# Antibody Fv variants against a Pirellulaceae carboxypeptidase regulatory-like domain-containing protein

The target is a carboxypeptidase regulatory-like domain-containing protein from Pirellulaceae.

Target sequence: MKNRFLVVLLFGSLLLVGCQGGDTEAVTGTVTLDGTPLPNAEIVFTPEEGGRPGSAITNDSGKYDLRYTVDKPGAPAGKYTVVIRTGTSKLGSDGSEVKVPEVVPAKYNRKTELTAEIIDGRTNQFDFDLKSSN

Starting Fv, with heavy chain (HC) and light chain (LC) each numbered sequentially: VH: EVQLVQSGAEVKKPGSSVKVSCKASGYDFGSDYISWVRQAPGQGLEWMGEIFPALDTTYYAQKFQGRVTITADESTSTAYMELSSLRSEDTAVYYCARALQVRLGILYWGQGTLVTVSS VL: NFMLTQPHSVSESPGKTVTISCTRSSGSITTNYVQWYQQRPGSAPTTVIYRDDKRPSGVPDRFSGSIDSSSNSASLTISGLKTEDEADYYCQSYDDSLIEWVFGGGTKLTVL

The predicted pose of the binder on its target:
Amino acid sequence: MKNRFLVVLLFGSLLLVGCQGGDTEAVTGTVTLDGTPLPNAEIVFTPEEGGRPGSAITNDSGKYDLRYTVDKPGAPAGKYTVVIRTGTSKLGSDGSEVKVPEVVPAKYNRKTELTAEIIDGRTNQFDFDLKSSN
Amino acid sequence: EVQLVQSGAEVKKPGSSVKVSCKASGYDFGSDYISWVRQAPGQGLEWMGEIFPALDTTYYAQKFQGRVTITADESTSTAYMELSSLRSEDTAVYYCARALQVRLGILYWGQGTLVTVSS
Amino acid sequence: NFMLTQPHSVSESPGKTVTISCTRSSGSITTNYVQWYQQRPGSAPTTVIYRDDKRPSGVPDRFSGSIDSSSNSASLTISGLKTEDEADYYCQSYDDSLIEWVFGGGTKLTVL
Repeated sequence: MKNRFLVVLLFGSLLLVGCQGGDTEAVTGTVTLDGTPLPNAEIVFTPEEGGRPGSAITNDSGKYDLRYTVDKPGAPAGKYTVVIRTGTSKLGSDGSEVKVPEVVPAKYNRKTELTAEIIDGRTNQFDFDLKSSN
Repeated sequence: EVQLVQSGAEVKKPGSSVKVSCKASGYDFGSDYISWVRQAPGQGLEWMGEIFPALDTTYYAQKFQGRVTITADESTSTAYMELSSLRSEDTAVYYCARALQVRLGILYWGQGTLVTVSS
Repeated sequence: NFMLTQPHSVSESPGKTVTISCTRSSGSITTNYVQWYQQRPGSAPTTVIYRDDKRPSGVPDRFSGSIDSSSNSASLTISGLKTEDEADYYCQSYDDSLIEWVFGGGTKLTVL
């Protein structure tokens, strides 16, 4: 027995753990800007019903694999608002700050119109073909 | 350079509310989380909650659920934390802090705001 | 939910090396990144380690972070101790079940 006074914590912990962490779906895709792969872009999927967001950074081919935690890919099923950006202070591989210009229009980040719906038991691939102009 | 400048110290009576401001500069305010962390005298750090300003998305620690409200105003690049129903144990320094969008932890801290709750 | 347990205090002489542990009580330490914060008396905290082992710009390379999955812990190691390293140190990680951040209880480092 870990703790003689765990009765309340045990029931509360079981409810919270059982609801929160077991059911992510793999989420992948690509990001292009004006037809060209967009590397090193941050992409964040924020659940509309609340909960932890999923996030990724696109590789040199503009591809991403969404992460829920360091060791768990994807995100839970549900509807998401999506933000894509390049212009933020980023920490380099050596811990230094690197300022990167924003090349993604506001309609895909601060005023995002992007959404996605992650569905249990289906392929969840979301390709974002962004345009720098209207 | 990134800066987070908080409002000044406050003295409050039990049962009242306090609203602390945190003005951000030097980065795109809407693009990273702003966390609120408090520290009672002689005690450790305690996470209260955070906001992602671009989406107005908030997360609260269970301990403060129902008493804390975190908001942001993108037009002034300012986040706010309001704590209601104040008690003497809410006496603490309250920090705002910029967290990276991918939730990699806090990189930049504000200077802190002392809130004293006494009769 | 889980706790992060740190020693209450550690001490060591200038020029030596100290290691501060941060043990996660339930679930795996590797589930989420660990951060470390330094707080000198009367000052706001500053970040010395993020993402387990990365240093922000301006943090000396004598500060290092590591993860030991077998002991379910993170460690902050400070080599070449200087008197200005005397401070409180806090670890931090994320609780997936509560959707909240967790700080360790803090460690007072004394440099004798």

All structures and outcomes below are computed predictions, not measurements, and real binding may differ.

## 1. HC Asp28

Tyrosine in place of HC Asp28, in CDR-H1, leaves predicted binding about the same as in the starting design, which remains the parent. A salt bridge to target Arg110 gives way to packing against the same residue, and one may compensate for the other.

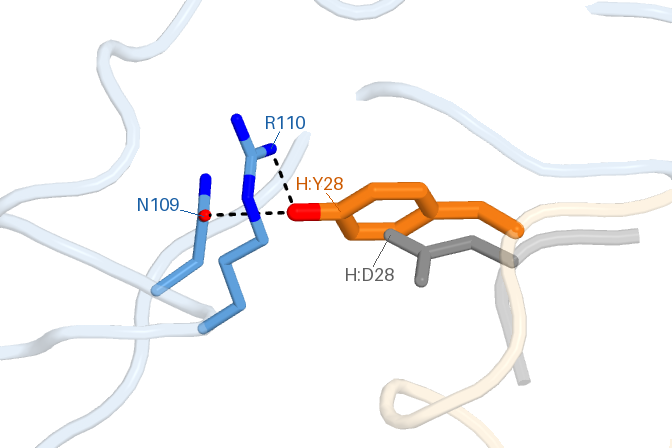
Tyrosine (orange) in place of HC Asp28 (gray), with target Asn109 and Arg110 (blue). Dashes in these pictures mark polar contacts in a single prediction; the discussion ignores those that don't recur across predictions.

## 2. HC Tyr59

With phenylalanine in place of HC Tyr59, in CDR-H2, the predicted effect is neutral, and tyrosine stays. Removing the hydroxyl costs a hydrogen bond to the backbone of target Gly51, but the ring still rests on Gly51 and now meets target Pro53.

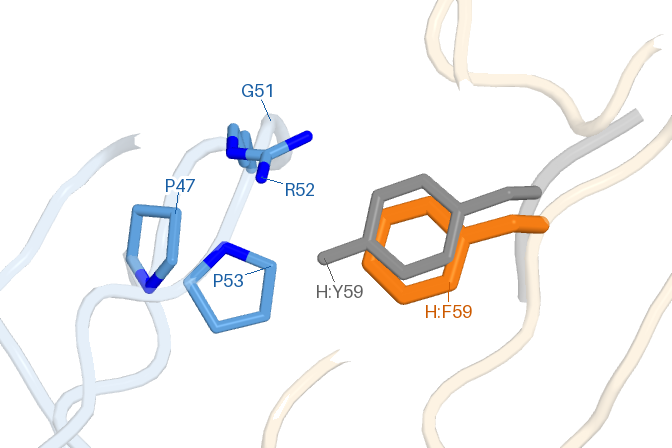
Phenylalanine in place of HC Tyr59, with target Gly51, Arg52 and Pro53.

## 3. HC Ala54

Tryptophan in place of HC Ala54, in CDR-H2, makes predicted binding much stronger, and this variant becomes the parent. Alanine only grazes target Arg110, whereas the indole lies against target Val83, Arg85, Asn109 and Arg110. A broad aromatic ring suits both valine and the flat, charged ends of arginines, which probably outweighs the packing lost at HC Ser31 and Thr57.

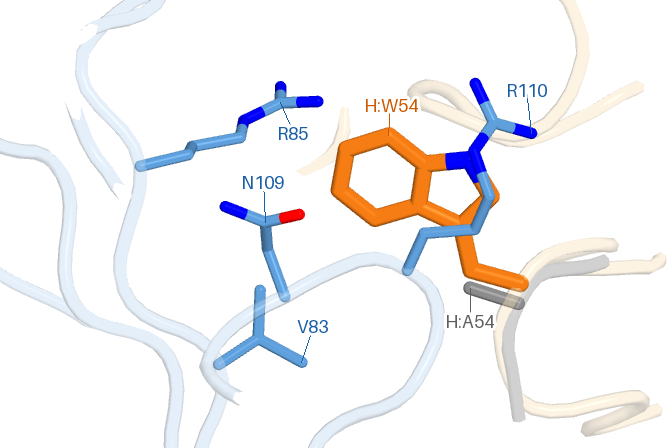
Tryptophan in place of HC Ala54, with target Val83, Arg85, Asn109 and Arg110.

## 4. HC Leu55 and LC Asn32

This variant combines methionine in place of HC Leu55 (CDR-H2) with threonine in place of LC Asn32 (CDR-L1). The modelled interface deteriorates sharply, and neither is kept. Methionine retains contact with target Thr81 and Val83 but exchanges Thr46 for Thr112, while LC position 32 loses its hydrogen bond to target Arg52. Either substitution could be responsible.

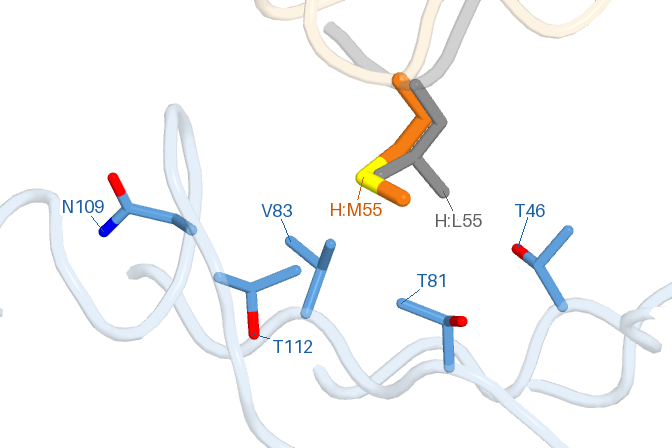
Methionine in place of HC Leu55, with target Thr46, Thr81, Val83 and Thr112.

## 5. HC Ser31 and LC Asn32

Tyrosine in place of HC Ser31 (CDR-H1), together with tryptophan in place of LC Asn32, makes the modelled interaction much weaker, so the parent stands. Tyrosine keeps the backbone hydrogen bond to target Arg85, packs along target Arg85, Gly87 and Thr88, and hydrogen-bonds to Glu102 and the Gly87 backbone. Tryptophan leans on target Thr69 but lacks asparagine's bond to Arg52. That loss, shared with variant 4, is a plausible cause, although neither variant isolates it.

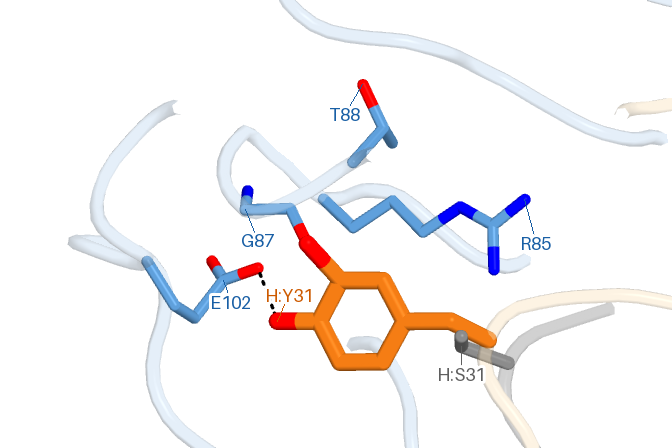
Tyrosine in place of HC Ser31, with target Arg85, Gly87, Thr88 and Glu102.

## 6. HC Phe29

Leucine in place of HC Phe29, in CDR-H1, has a strongly negative predicted effect and is not retained. Phenylalanine hardly reaches target Arg110, and leucine makes no lasting target contact. Elsewhere, despite some new contacts, HC Asp32 loses its salt bridge to target Arg85, and HC Trp54 parts from target Asn109 and Arg110. Phenylalanine may therefore support the loops from within.

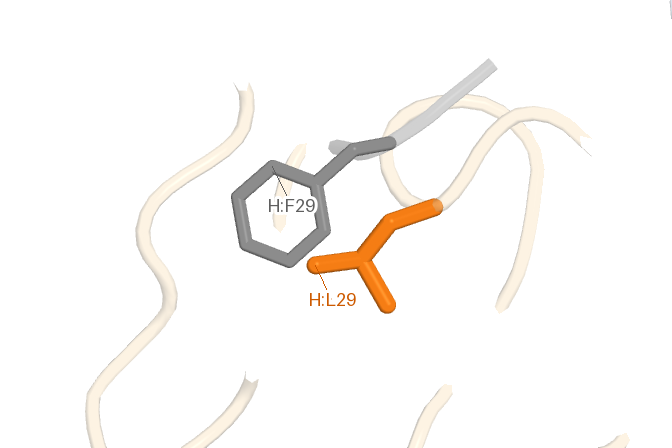
Leucine in place of HC Phe29, with no target residue near enough to show.

## 7. HC Leu55

Valine in place of HC Leu55 leaves the modelled interaction about as strong as the parent's, and leucine stays. The shorter side chain keeps target Thr46 and Thr81 but no longer reaches Val83, a contact that appears dispensable here.

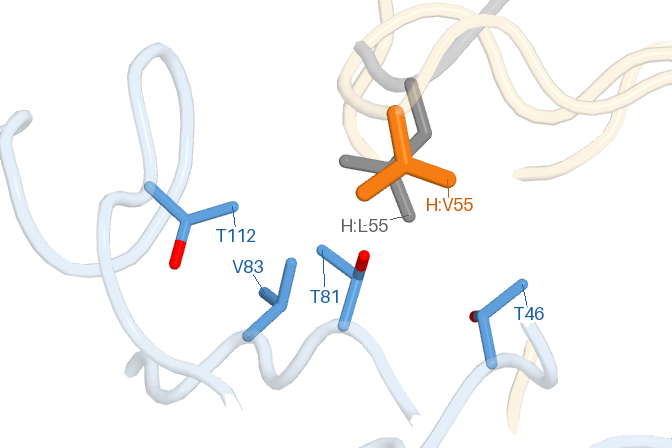
Valine in place of HC Leu55, with target Thr46, Thr81 and Val83.

## 8. HC Ser31

With glutamate in place of HC Ser31, predicted binding is weaker, and serine is retained. The backbone hydrogen bond to target Arg85 persists, but the carboxylate gains no salt bridge, and HC Gly26 loses its backbone bond to target Lys99. That loss, or the cost of an unpaired charge, may account for the result.

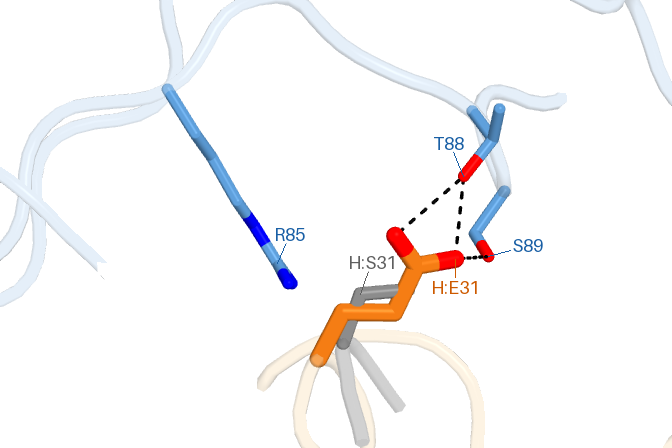
Glutamate in place of HC Ser31, with target Arg85, Thr88 and Ser89.

## 9. LC Pro56

Arginine in place of LC Pro56, in CDR-L2, improves the modelled interface and is carried forward. Proline only skims target Gly95, whereas arginine hydrogen-bonds to its backbone. HC Leu100 also gains packing against target Ser89. Glycine offers no side chain to engage, so a long hydrogen-bond donor plausibly suits this target loop.

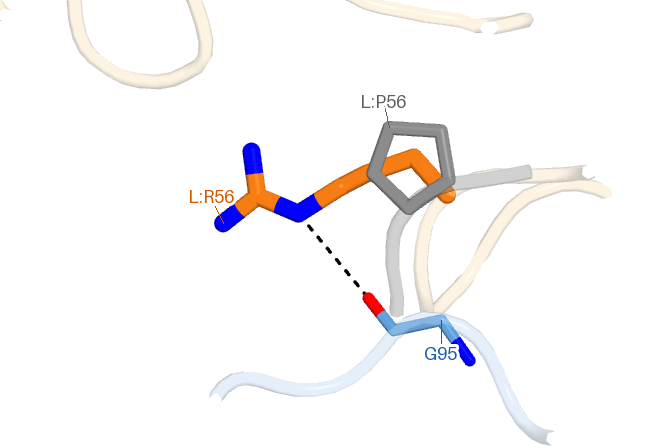
Arginine in place of LC Pro56, with target Gly95.

## 10. HC Trp54

The predicted effect of isoleucine in place of HC Trp54 is negative, so tryptophan stays. Isoleucine still contacts target Val83, Asn109 and Arg110 but gives up Arg85. Hydrophobicity alone seems not to replace the indole's reach and flat face.

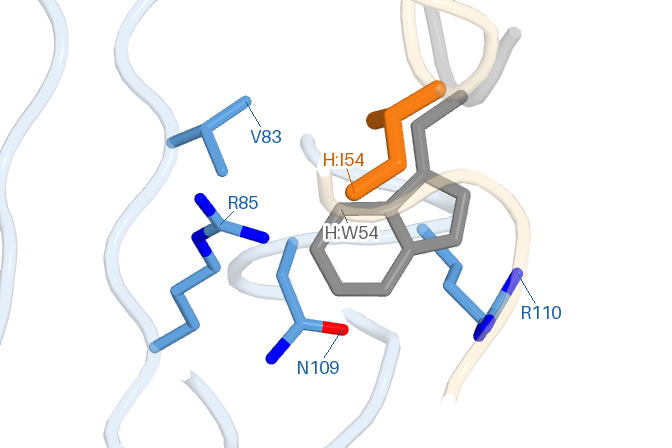
Isoleucine in place of HC Trp54, with target Val83, Arg85, Asn109 and Arg110.

## 11. HC Trp54 and Leu100

Isoleucine in place of HC Trp54 is now paired with phenylalanine in place of HC Leu100 (CDR-H3). Predicted binding is much weaker, and the parent is unchanged. Position 54 again loses target Arg85, while phenylalanine adds target Lys90 to leucine's contacts with Ser89 and Leu91. The larger decline than in variant 10 suggests that phenylalanine carries a cost in this background, which its contacts do not explain.

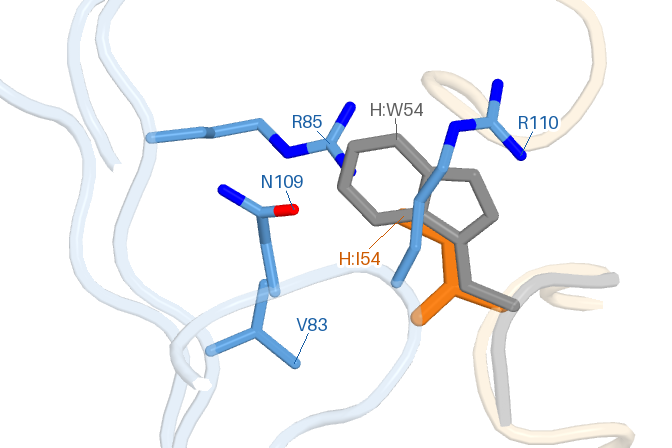
Isoleucine in place of HC Trp54 in the paired variant, with target Val83, Arg85, Asn109 and Arg110.

## 12. HC Arg103

Leucine in place of HC Arg103, in CDR-H3, makes little difference to predicted binding and is not adopted. It removes a positive charge near target Arg52 but only brushes that residue and the surrounding surface. Any repulsion between the arginines may be minor, or its relief offset by leucine's loose fit.

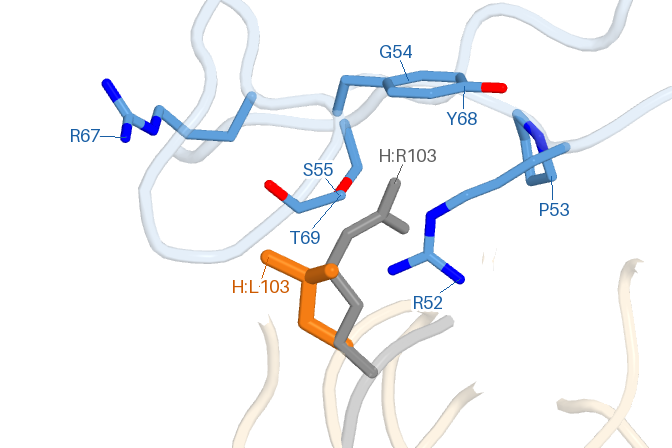
Leucine in place of HC Arg103, with target Arg52, Ser55, Arg67, Tyr68 and Thr69.

## 13. LC Ile99

With leucine in place of LC Ile99, in CDR-L3, the modelled interface neither improves nor deteriorates, and isoleucine stays. Both isomers sit against target Gly51 and Arg52, so the branching point seems unimportant.

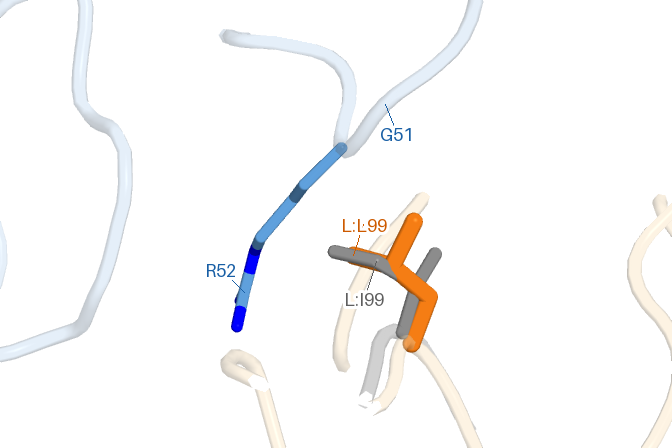
Leucine in place of LC Ile99, with target Gly51 and Arg52.

## 14. LC Arg55

Asparagine in place of LC Arg55, in CDR-L2, has no clear predicted effect, and the parent is kept. Both side chains make only marginal contact with target Asp94 and Gly95. Elsewhere, LC Thr30 gains a hydrogen bond to target Asp71 without evident benefit.

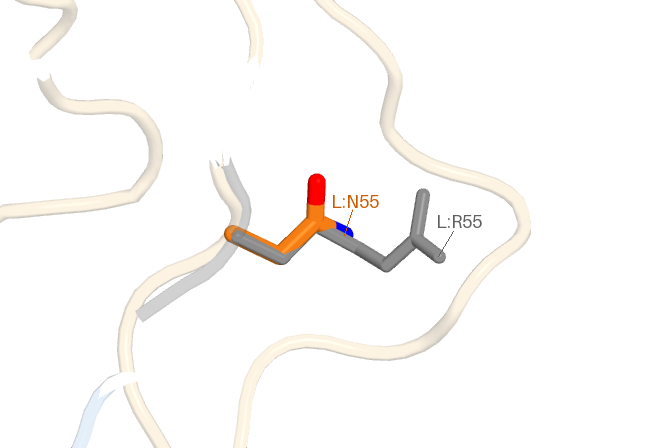
Asparagine in place of LC Arg55, with no target residue near enough to show.

## 15. HC Ala99 and LC Asp52

This variant combines arginine in place of HC Ala99 (CDR-H3) with tyrosine in place of LC Asp52 (CDR-L2). The modelled interaction gets stronger, and both enter the parent. HC position 99 has no persistent target contact before or after, and LC position 52 gains only a glancing one with target Val70.

The benefit may be indirect, through a shift in CDR-H3. HC Val102 now packs against target Val44 and Ser55, and HC Arg103 meets target Arg67 and leaves the like charge of Arg52, although HC Tyr59 loses its packing on target Gly51. Neither substitution can be credited alone.

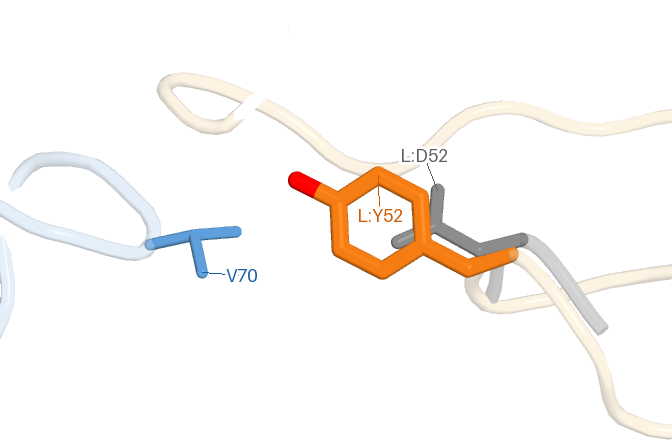
Tyrosine in place of LC Asp52, with target Val70.

## 16. HC Trp54 and Gln101

With valine in place of HC Trp54 and glutamate in place of HC Gln101 (CDR-H3), the modelled interface deteriorates, and neither is kept. Valine holds target Val83 and Arg110 but loses Arg85 and Asn109. Glutamate, lacking an amide donor, loses glutamine's hydrogen bond to the backbone of target Ser89. Both changes may contribute.

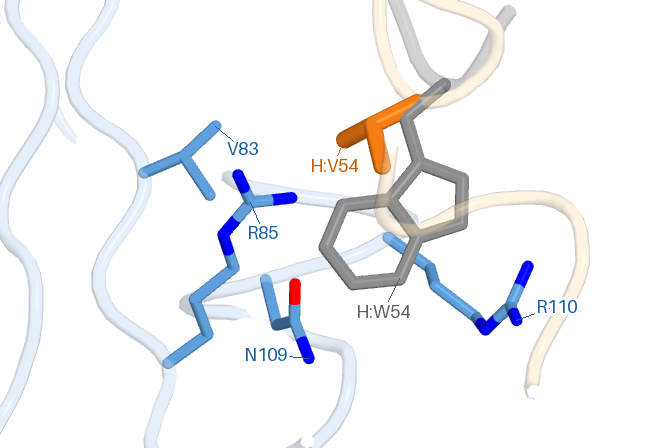
Valine in place of HC Trp54, with target Val83, Arg85, Asn109 and Arg110.

## 17. HC Thr58

Valine in place of HC Thr58, in CDR-H2, leaves predicted binding essentially unchanged, and threonine stays. The two are similar in shape, and neither consistently engages the target.

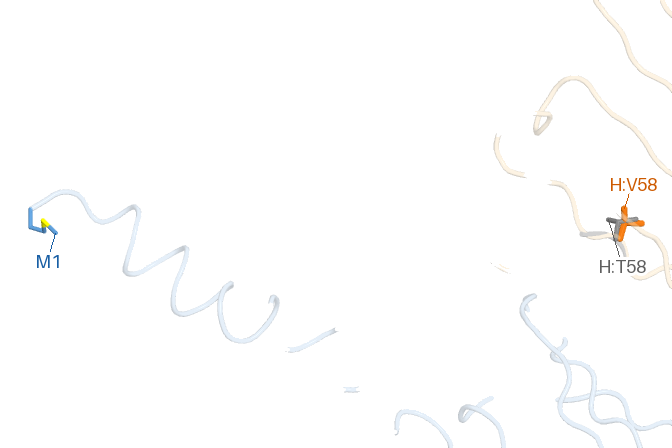
Valine in place of HC Thr58, with target Met1.

## Final design and predicted preferences

Variant 15 ranks highest, with a confidently modelled interface and much stronger predicted binding than the starting design. It carries HC Trp54, HC Arg99, LC Tyr52 and LC Arg56.

Final sequence: VH: EVQLVQSGAEVKKPGSSVKVSCKASGYDFGSDYISWVRQAPGQGLEWMGEIFPWLDTTYYAQKFQGRVTITADESTSTAYMELSSLRSEDTAVYYCARRLQVRLGILYWGQGTLVTVSS VL: NFMLTQPHSVSESPGKTVTISCTRSSGSITTNYVQWYQQRPGSAPTTVIYRYDKRRSGVPDRFSGSIDSSSNSASLTISGLKTEDEADYYCQSYDDSLIEWVFGGGTKLTVL

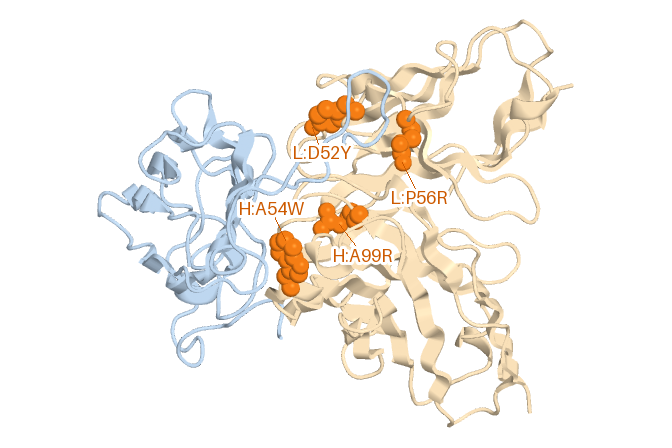
The final complex, with the target pale blue, the Fv pale orange and side chains that differ from the start as orange spheres.

The predictions most clearly favor a large aromatic, tryptophan, at HC position 54, spanning target Val83, Arg85, Asn109 and Arg110. Acidic residues pair with the same arginines: HC Asp32 with target Arg85, and HC Asp28 and Glu74 with target Arg110, though position 28 also accepts tyrosine. Leucine or valine suits HC position 55, against target Thr46 and Thr81.

They also favor a long donor such as arginine at LC position 56, reaching the target Gly95 backbone, and HC Arg99 together with LC Tyr52. In that setting, HC Leu100 and Gln101 engage target Ser89, HC Val102 covers target Val44, Pro53 and Ser55, and HC Arg103 lies along target Arg67 and Thr69.

The predictions disfavor smaller aliphatic residues at HC position 54, glutamate at HC position 31, and leucine in place of the apparently structural HC Phe29. Less certainly, because the evidence comes from paired substitutions, they favor keeping the hydrogen-bonding amides of LC Asn32 and HC Gln101 and avoiding phenylalanine at HC position 100.